Client: The target is a DUF2492 family protein from Motilimonas: MSNKVHVHDVLNMMSQSAEQYSTDSLIAAMQRTFGEDAQYRSCSQQGMDAAQAVSFLKGKGKFEGDDSGFTRKAGDTCSHS

The starting antibody Fv, numbered sequentially along its heavy (H:) and light (L:) chains, is: VH: QVQLQQSDAELVKPGASVKISCKASGYTSKDLFIHWVKQKPEQGLEWIGYILVYSGSTKYNEKFKGKATLTADKSSSTAYMQLNSLTSEDSAVYFCKMSLPGYWGQGTTLTVSS VL: DIVMTQSQKFMSTSLGNRVSVTCKASQNIGNWLAWFQQKPGQSPKTLIYSASKRHSGVPDRFTGSGSGTDFTLTINNVQSEDLAEYFCQQHFFYPYTFGGGTKLEIK

Predicted starting complex, target first:
């Protein structure tokens, strides 16, 4: 059974690493961790690929920093995660 | 230093296919994204898609699905873009580029002529 | 798709002057914007990423500013080698779209 990955799991993956990310390196990390064909979901949206999930998280203001190195923004959680 | 070397210019007939290469060297990152960009005179730049060379994972601009096919050979750090069913609208310079802030290849000019 | 608009297609200036190239996004893109320089007959190269961060080797007379929808590339003390086309690209949301470009002439 393929599993849908919640975007909160992406944020958790980021928190469990000392790595800082660019947009592309985060996409690569997500694919390594969750699989190349993983689909992503949030409380409000389903069926995203990795690039779409990163764009969703950008739009929700979930990152701190920029493409020279960003991390998960502290203290933000989805209540439905 | 880091370099992207693209294959030579192509002159092809309508209806043909072409495969443009982009070889990365001097790159040491575990993640090699190659993005492809089309440039026509007076029409600007269009993002075609990317390939993650070491996994083969791709993402396409919907406009180019069916036109472009992105592949890679990870052993040589080379990305390829195949363009099918060529028409004069496909005549352009095609660039590969690395992830931001990264580097651009030198470009490959494609001329589709009857 | 997010539309990136560079309202000035052509600009002309003299050596030593300051010029500003603008780029407007059709929606809020935060700071997810890059600036590229393309000299005649050459491939583009990255000047600015993340709206304001200079790429390695880019002279400090190039500065980027703005966020959200309105972005500016400022070139101070224009040099003859700055003859080029300048364009922006957003990488906030798929597909990653470019502005139409601004050609700078040095008279």
């Amino acid at each position: 059974m393929s599993n849908k990955v919640h975007v909160h799991d992406v944020l958790n993956m980021m928190s469990q690493s000392a790595e800082q990310y660019s947009t592309d390196s985060l996409i690569a990390a997500m694919q390594r961790t969750f699989g190349e064909d993983a689909q992503y979901r949030s409380c409000s949206q389903q069926g995203m690929d990795a690039a779409q999930a990163v764009s969703f998280l950008k739009g929700k203001g979930k990152f701190e920093g920029d493409d020279s190195g960003f991390t998960r923004k502290a203290g933000d959680t989805c209540s439905h995660s | 230093q880091v370099q992207l070397q693209q294959s030579d210019a192509e002159l092809v007939k309508p209806g043909a296919s072409v495969k443009i290469s982009c070889k990365a060297s001097g790159y040491t990152s575990k993640d090699l994204f190659i993005h492809w960009v089309k440039q026509k005179p007076e029409q600007g730049l269009e993002w075609i898609g990317y390939i993650l060379v070491y996994s083969g994972s791709t993402k396409y601009n919907e406009k180019f699905k069916g036109k472009a096919t992105l592949t890679a050979d990870k052993s040589s750090s080379t990305a390829y873009m195949q363009l099918n069913s060529l028409t004069s609208e496909d005549s352009a310079v095609y660039f590969c580029k690395m992830s931001l802030p990264g580097y651009w290849g030198q470009g490959t000019t494609l001329t589709v002529s009857s | 798709d997010i539309v990136m608009t560079q309202s000035q297609k052509f600009m002309s200036t003299s050596l030593g002057n300051r010029v500003s190239v603008t780029c407007k996004a059709s929606q809020n893109i935060g700071n997810w914007l890059a600036w590229f320089q393309q000299k005649p007959g050459q491939s583009p190269k990255t000047l600015i990423y993340s709206a304001s961060k200079r790429h390695s080797g880019v002279p400090d007379r190039f500065t980027g500013s703005g966020s959200g929808t309105d972005f500016t590339l400022t070139i101070n003390n224009v040099q003859s080698e700055d003859l080029a086309e300048y364009f922006c690209q957003q990488h906030f949301f798929y597909p990653y779209t470019f502005g139409g470009g601004t050609k700078l002439e040095i008279k």

Consultant: All structures and binding effects here are computer predictions, not laboratory measurements.

Client: How does a variant with H:L52E and L:F92E fare?

Consultant: It is a much poorer predicted binder. In the parent, H:L52 rests against target A28, while L:F92 lies against target K58 and G59 and hydrogen-bonds to S55 through its backbone. The variant has no reliable placement on the target. Charging two hydrophobic contacts probably costs packing, though either replacement could be responsible.

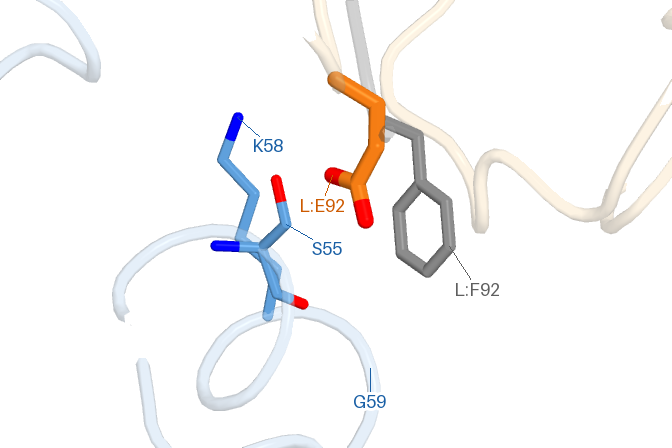
L:F92E near target S55, K58 and G59, with the old side chain gray, the new one orange and target residues blue. Here and below, any dashes link polar atoms that lie close in one sampled model; only those that persist from model to model count as bonds in the text.

Client: What about H:K30E with L:F92D?

Consultant: The pair is expected to reduce affinity sharply. H:K30 sits near the like charge of target R32, and L:F92 beside target K58, so acids look complementary at both sites. Yet no dependable complex emerges, and the starting design remains the parent. A nearby opposite charge seems insufficient reason to add an acid.

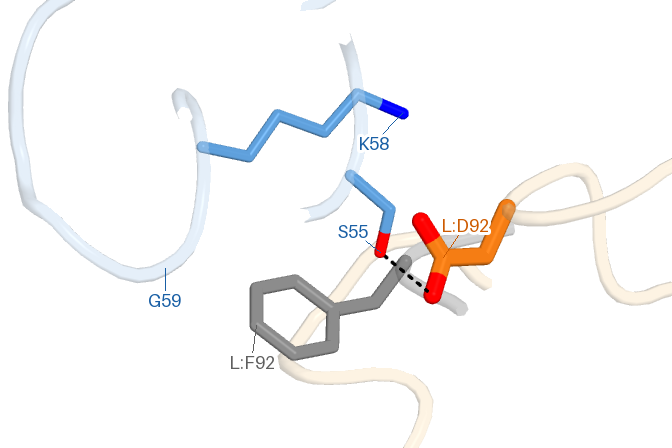
L:F92D with target S55, K58 and G59.

Client: And L:F92D alongside H:F33V?

Consultant: That is predicted to diminish binding greatly. H:F33, in CDR-H1, covers D24, I27 and A28 on a target helix, and valine has much less reach. With the L:F92 ring also gone, the binding arrangement becomes uncertain, and neither loss can be blamed separately.

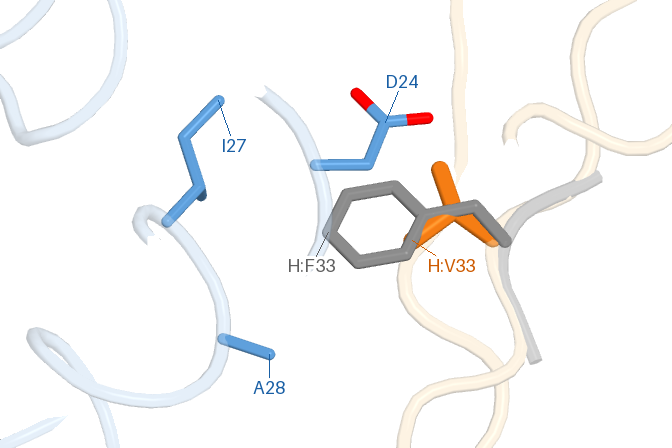
H:F33V laid onto the parent's pose, with target D24, I27 and A28.

Client: What does H:K30R do by itself?

Consultant: It gives a better predicted binder, which becomes the parent. The charge remains close to target R32, but the arginine also packs against that residue, as the lysine does not. Flat guanidinium groups can stack despite their like charges, which may explain the gain.

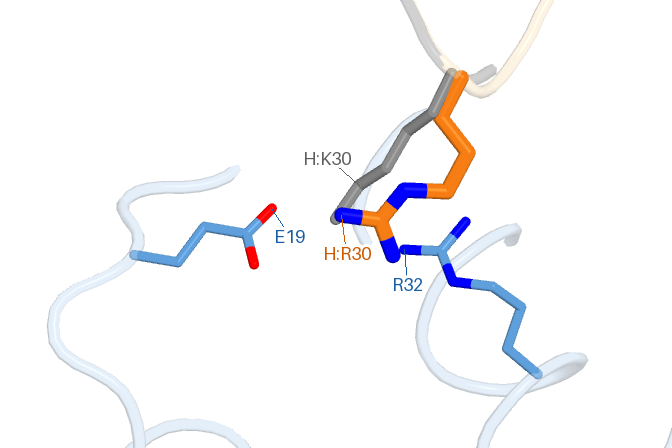
H:K30R with target E19 and R32.

Client: How about H:S55K with L:Y94R?

Consultant: This variant is expected to reduce affinity substantially. In the parent, H:S55 hydrogen-bonds to target E36, and L:Y94 hydrogen-bonds to target D24 while touching A51. Basic side chains could in principle pair with those acids, but the variant finds no convincing position. They may be too long for the existing geometry.

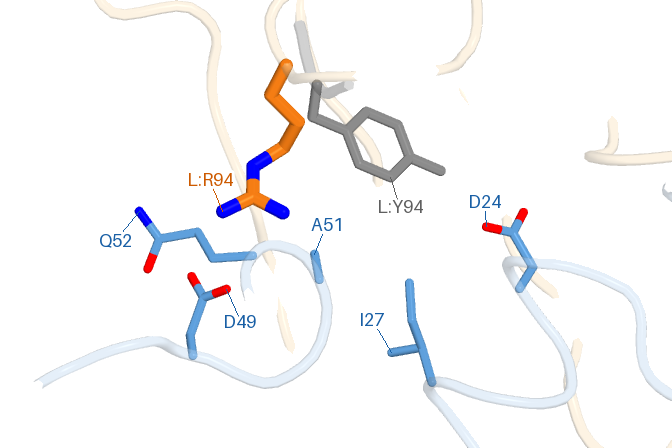
L:Y94R laid onto the parent's pose, with target D24, I27, D49, A51 and Q52.

Client: What happens with H:D31T and L:Y49N?

Consultant: The result is a far poorer predicted binder. Threonine keeps the contact with target A28 but cannot make H:D31's salt bridge to R32. Asparagine gives up the tyrosine's packing against target D67 and S68, and L:S50 loses its bond to the D67 backbone. H:R30 and H:S99 also lose packing. New contacts, from H:L100 to target D67 and L:Y94 to I27, apparently do not compensate.

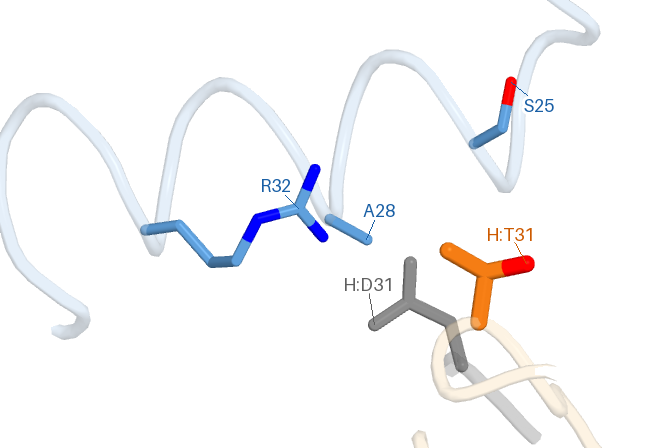
H:D31T with target S25, A28 and R32.

Client: And L:F92M together with L:Y96L?

Consultant: They are predicted to diminish binding severely, leaving no trustworthy pose. Methionine is hydrophobic but lacks the flat face L:F92 offers target K58 and G59. L:Y96 only grazes target T23 and K58, so any cost there might come from reshaping CDR-L3.

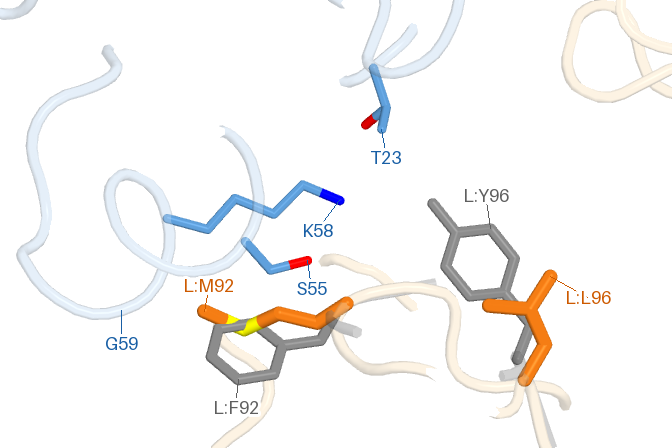
L:F92M and L:Y96L laid onto the parent's pose, with target T23, S55, K58 and G59.

Client: What comes of L:Y49I with L:S50N?

Consultant: This pair is expected to enhance affinity, and both replacements are carried forward. Isoleucine, at a framework position, retains the packing against target D67 and S68. Asparagine, like serine, touches target D66 and hydrogen-bonds to the D67 backbone. The additions lie elsewhere: H:P101 reaches target S68, and L:W32 reaches F63. The pair may let this target loop settle more snugly, though their separate roles are unresolved.

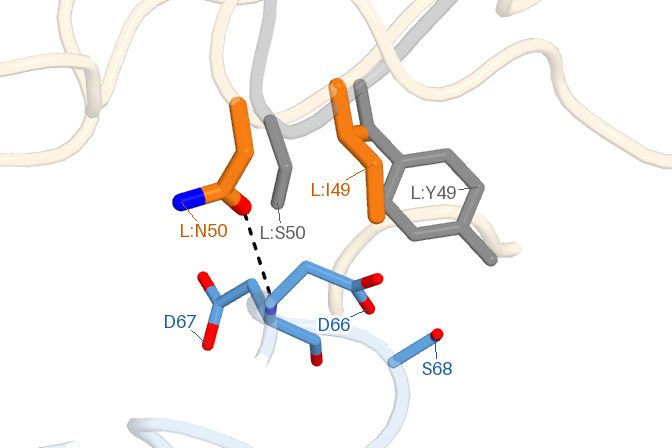
L:Y49I and L:S50N with target D66, D67 and S68.

Client: What about H:S99D and H:L100D in CDR-H3?

Consultant: Together they are predicted to boost binding, making this variant the parent. H:L100 only brushes target D67, whereas the aspartate touches and hydrogen-bonds to target S22. Meanwhile, H:D99 trades serine's hydrogen bond and packing with target D24 for a like-charge approach. L:Y94 loses its bond to D24 too, and H:P101 leaves S68. The S22 bond may help, but the contacts do not fully explain the gain.

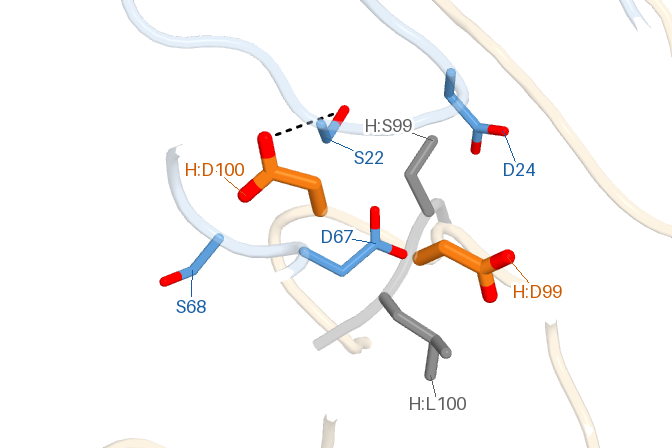
H:L100D and H:S99D with target S22, D24, D67 and S68.

Client: How does H:F33I do with L:N31K?

Consultant: It makes a much poorer predicted binder. Isoleucine still touches target D24 and I27, and lysine adds a bond to the target G65 backbone where L:N31 has no stable contact. H:Y50 and H:L52 gain contacts with target I27 and Q31, but H:R30 leaves R32 and H:D100 loses its S22 bond. The heavy chain may sit differently without the ring.

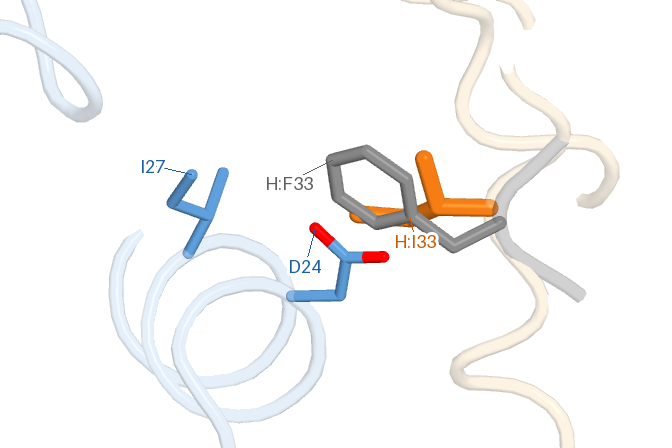
H:F33I with target D24 and I27.

Client: And H:F33I paired with L:W32F?

Consultant: That is expected to reduce affinity drastically, with no credible docking. Besides H:F33's helix contact, it alters L:W32, whose broad indole spans target K58, F63, D67 and F70. Phenylalanine probably cannot cover that patch, although the shared H:F33I could account for the drop.

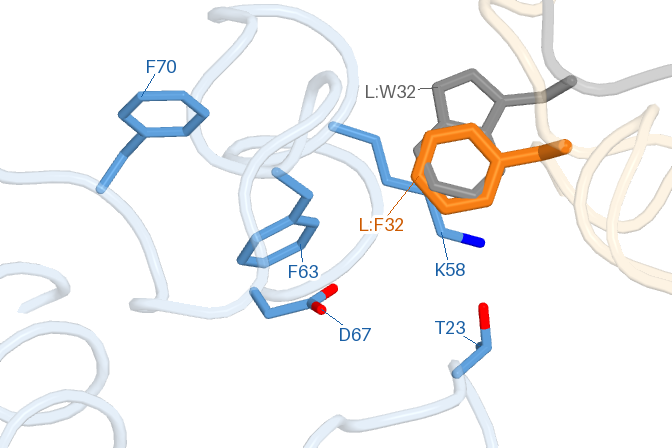
L:W32F with target T23, K58, F63, D67 and F70.

Client: What does H:Y50I do alone?

Consultant: It is predicted to diminish binding greatly. The CDR-H2 tyrosine lies against target A51, while isoleucine merely skims D24. Its neighbours change too: H:F33 swaps target I27 for A28, H:L52 leaves A28, and H:S57 loses its hydrogen bond to Q31. This single replacement suggests that the tyrosine helps position the surrounding contacts.

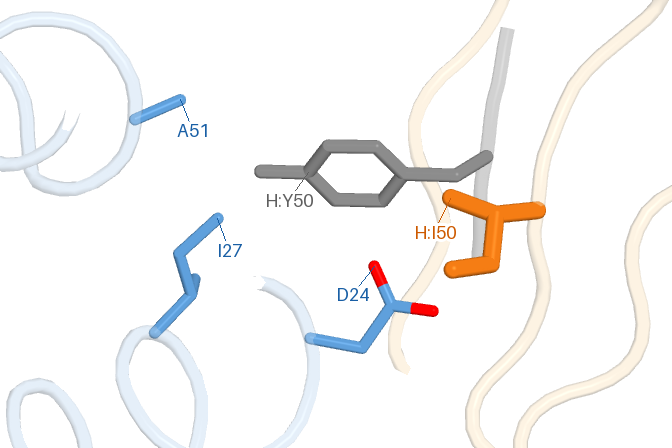
H:Y50I with target D24, I27 and A51.

Client: How about H:R30N with H:F33P?

Consultant: This variant is a far poorer predicted binder, and its placement is unresolved. In the current parent, H:R30 forms a salt bridge with target E19 and leans on R32. Asparagine is shorter and uncharged. Proline removes the ring facing target D24 and I27, and may also distort CDR-H1.

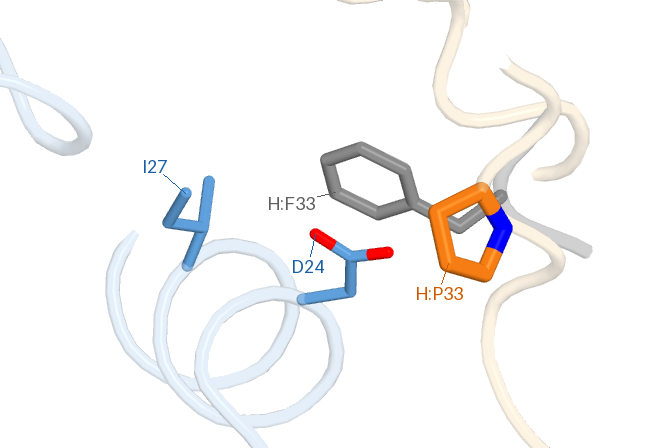
H:F33P laid onto the parent's pose, with target D24 and I27.

Client: What about L:N50R and L:F92Y?

Consultant: They are expected to reduce affinity considerably. Tyrosine preserves phenylalanine's contacts with target S55, K58 and G59. Arginine, however, abandons target D66 and the D67 backbone bond, and only grazes F70. L:I49 and L:H91 also lose D67, and H:D100 loses its S22 bond. That points toward arginine fitting the acidic loop badly, without clearing the tyrosine.

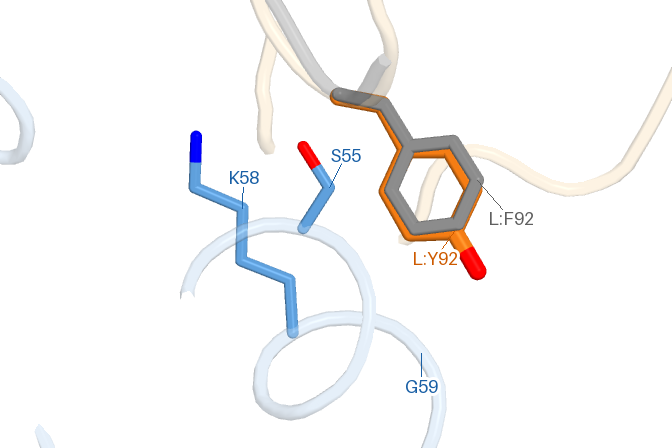
L:F92Y with target S55, K58 and G59.

Client: And L:K53R with L:F92D?

Consultant: The variant is a poorer predicted binder, by a moderate margin. Arginine keeps the packing and salt bridge with target D66 but drops lysine's hydrogen bond to S68. Aspartate keeps the backbone bond to target S55, which needs no particular side chain, but loses the packing against K58 and G59 and gains no salt bridge. H:D100's bond to S22 also goes.

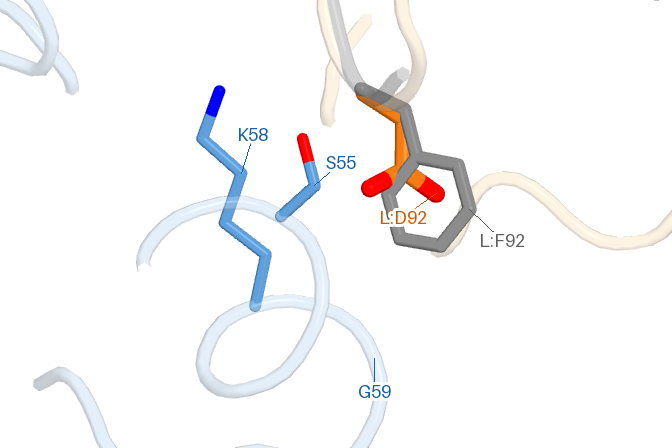
L:F92D with target S55, K58 and G59.

Client: What is the effect of H:R30T with H:D100S?

Consultant: Predicted binding is essentially unchanged, so the parent stays. Threonine gives up arginine's contacts with target E19 and R32. Serine bonds to the target D67 backbone in place of aspartate's contact with S22. The two effects may offset each other, or both may be small. Neither original side chain appears indispensable.

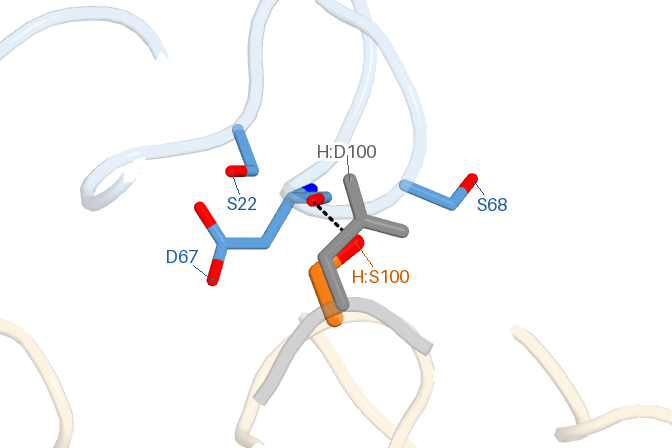
H:D100S with target S22, D67 and S68.

Client: Which design is best overall?

Consultant: The one carrying H:K30R, H:S99D, H:L100D, L:Y49I and L:S50N. It is a much better predicted binder than the start, with a confidently modelled interface.

Its sequence is: VH: QVQLQQSDAELVKPGASVKISCKASGYTSRDLFIHWVKQKPEQGLEWIGYILVYSGSTKYNEKFKGKATLTADKSSSTAYMQLNSLTSEDSAVYFCKMDDPGYWGQGTTLTVSS VL: DIVMTQSQKFMSTSLGNRVSVTCKASQNIGNWLAWFQQKPGQSPKTLIINASKRHSGVPDRFTGSGSGTDFTLTINNVQSEDLAEYFCQQHFFYPYTFGGGTKLEIK

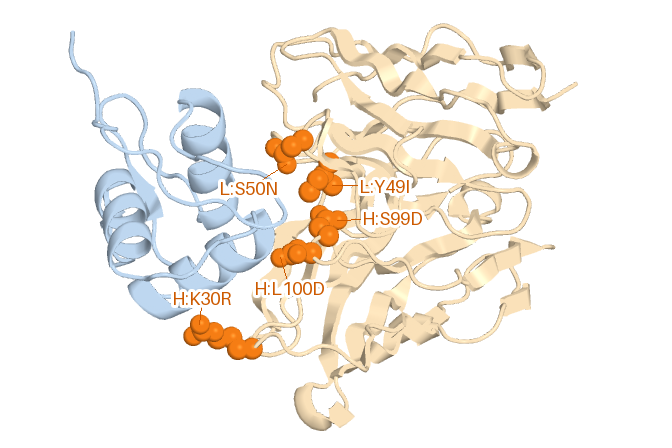
The whole final complex, with the target pale blue, the binder pale orange and side chains differing from the start as orange spheres.

Client: What does this target want from a binder?

Consultant: The predictions favor aromatic side chains at H:F33 against target D24 and I27, H:Y50 against A51, L:W32 across K58, F63, D67 and F70, and L:F92 against K58 and G59. The evidence is cleanest for H:Y50, since the others change only in pairs.

Along the target's D66 to S68 loop, they favor hydrophobic L:I49, a compact hydrogen-bonding residue such as L:N50, and basic L:K53 facing D66. Elsewhere, the favored design keeps H:D31's salt bridge to target R32, H:H35's hydrogen bond to D24 and H:K59's salt bridge to D49. Arginine is preferred over lysine at H:30, and small polar residues suit H:99 and H:100, though H:30 and H:100 allow some latitude.

The predictions argue against shrinking the contact rings at H:33, H:50 and L:32, putting an acid at L:92, or adding long basic side chains merely because a target acid is near. Charge matching seems to help only when the packing and backbone hydrogen bonds survive.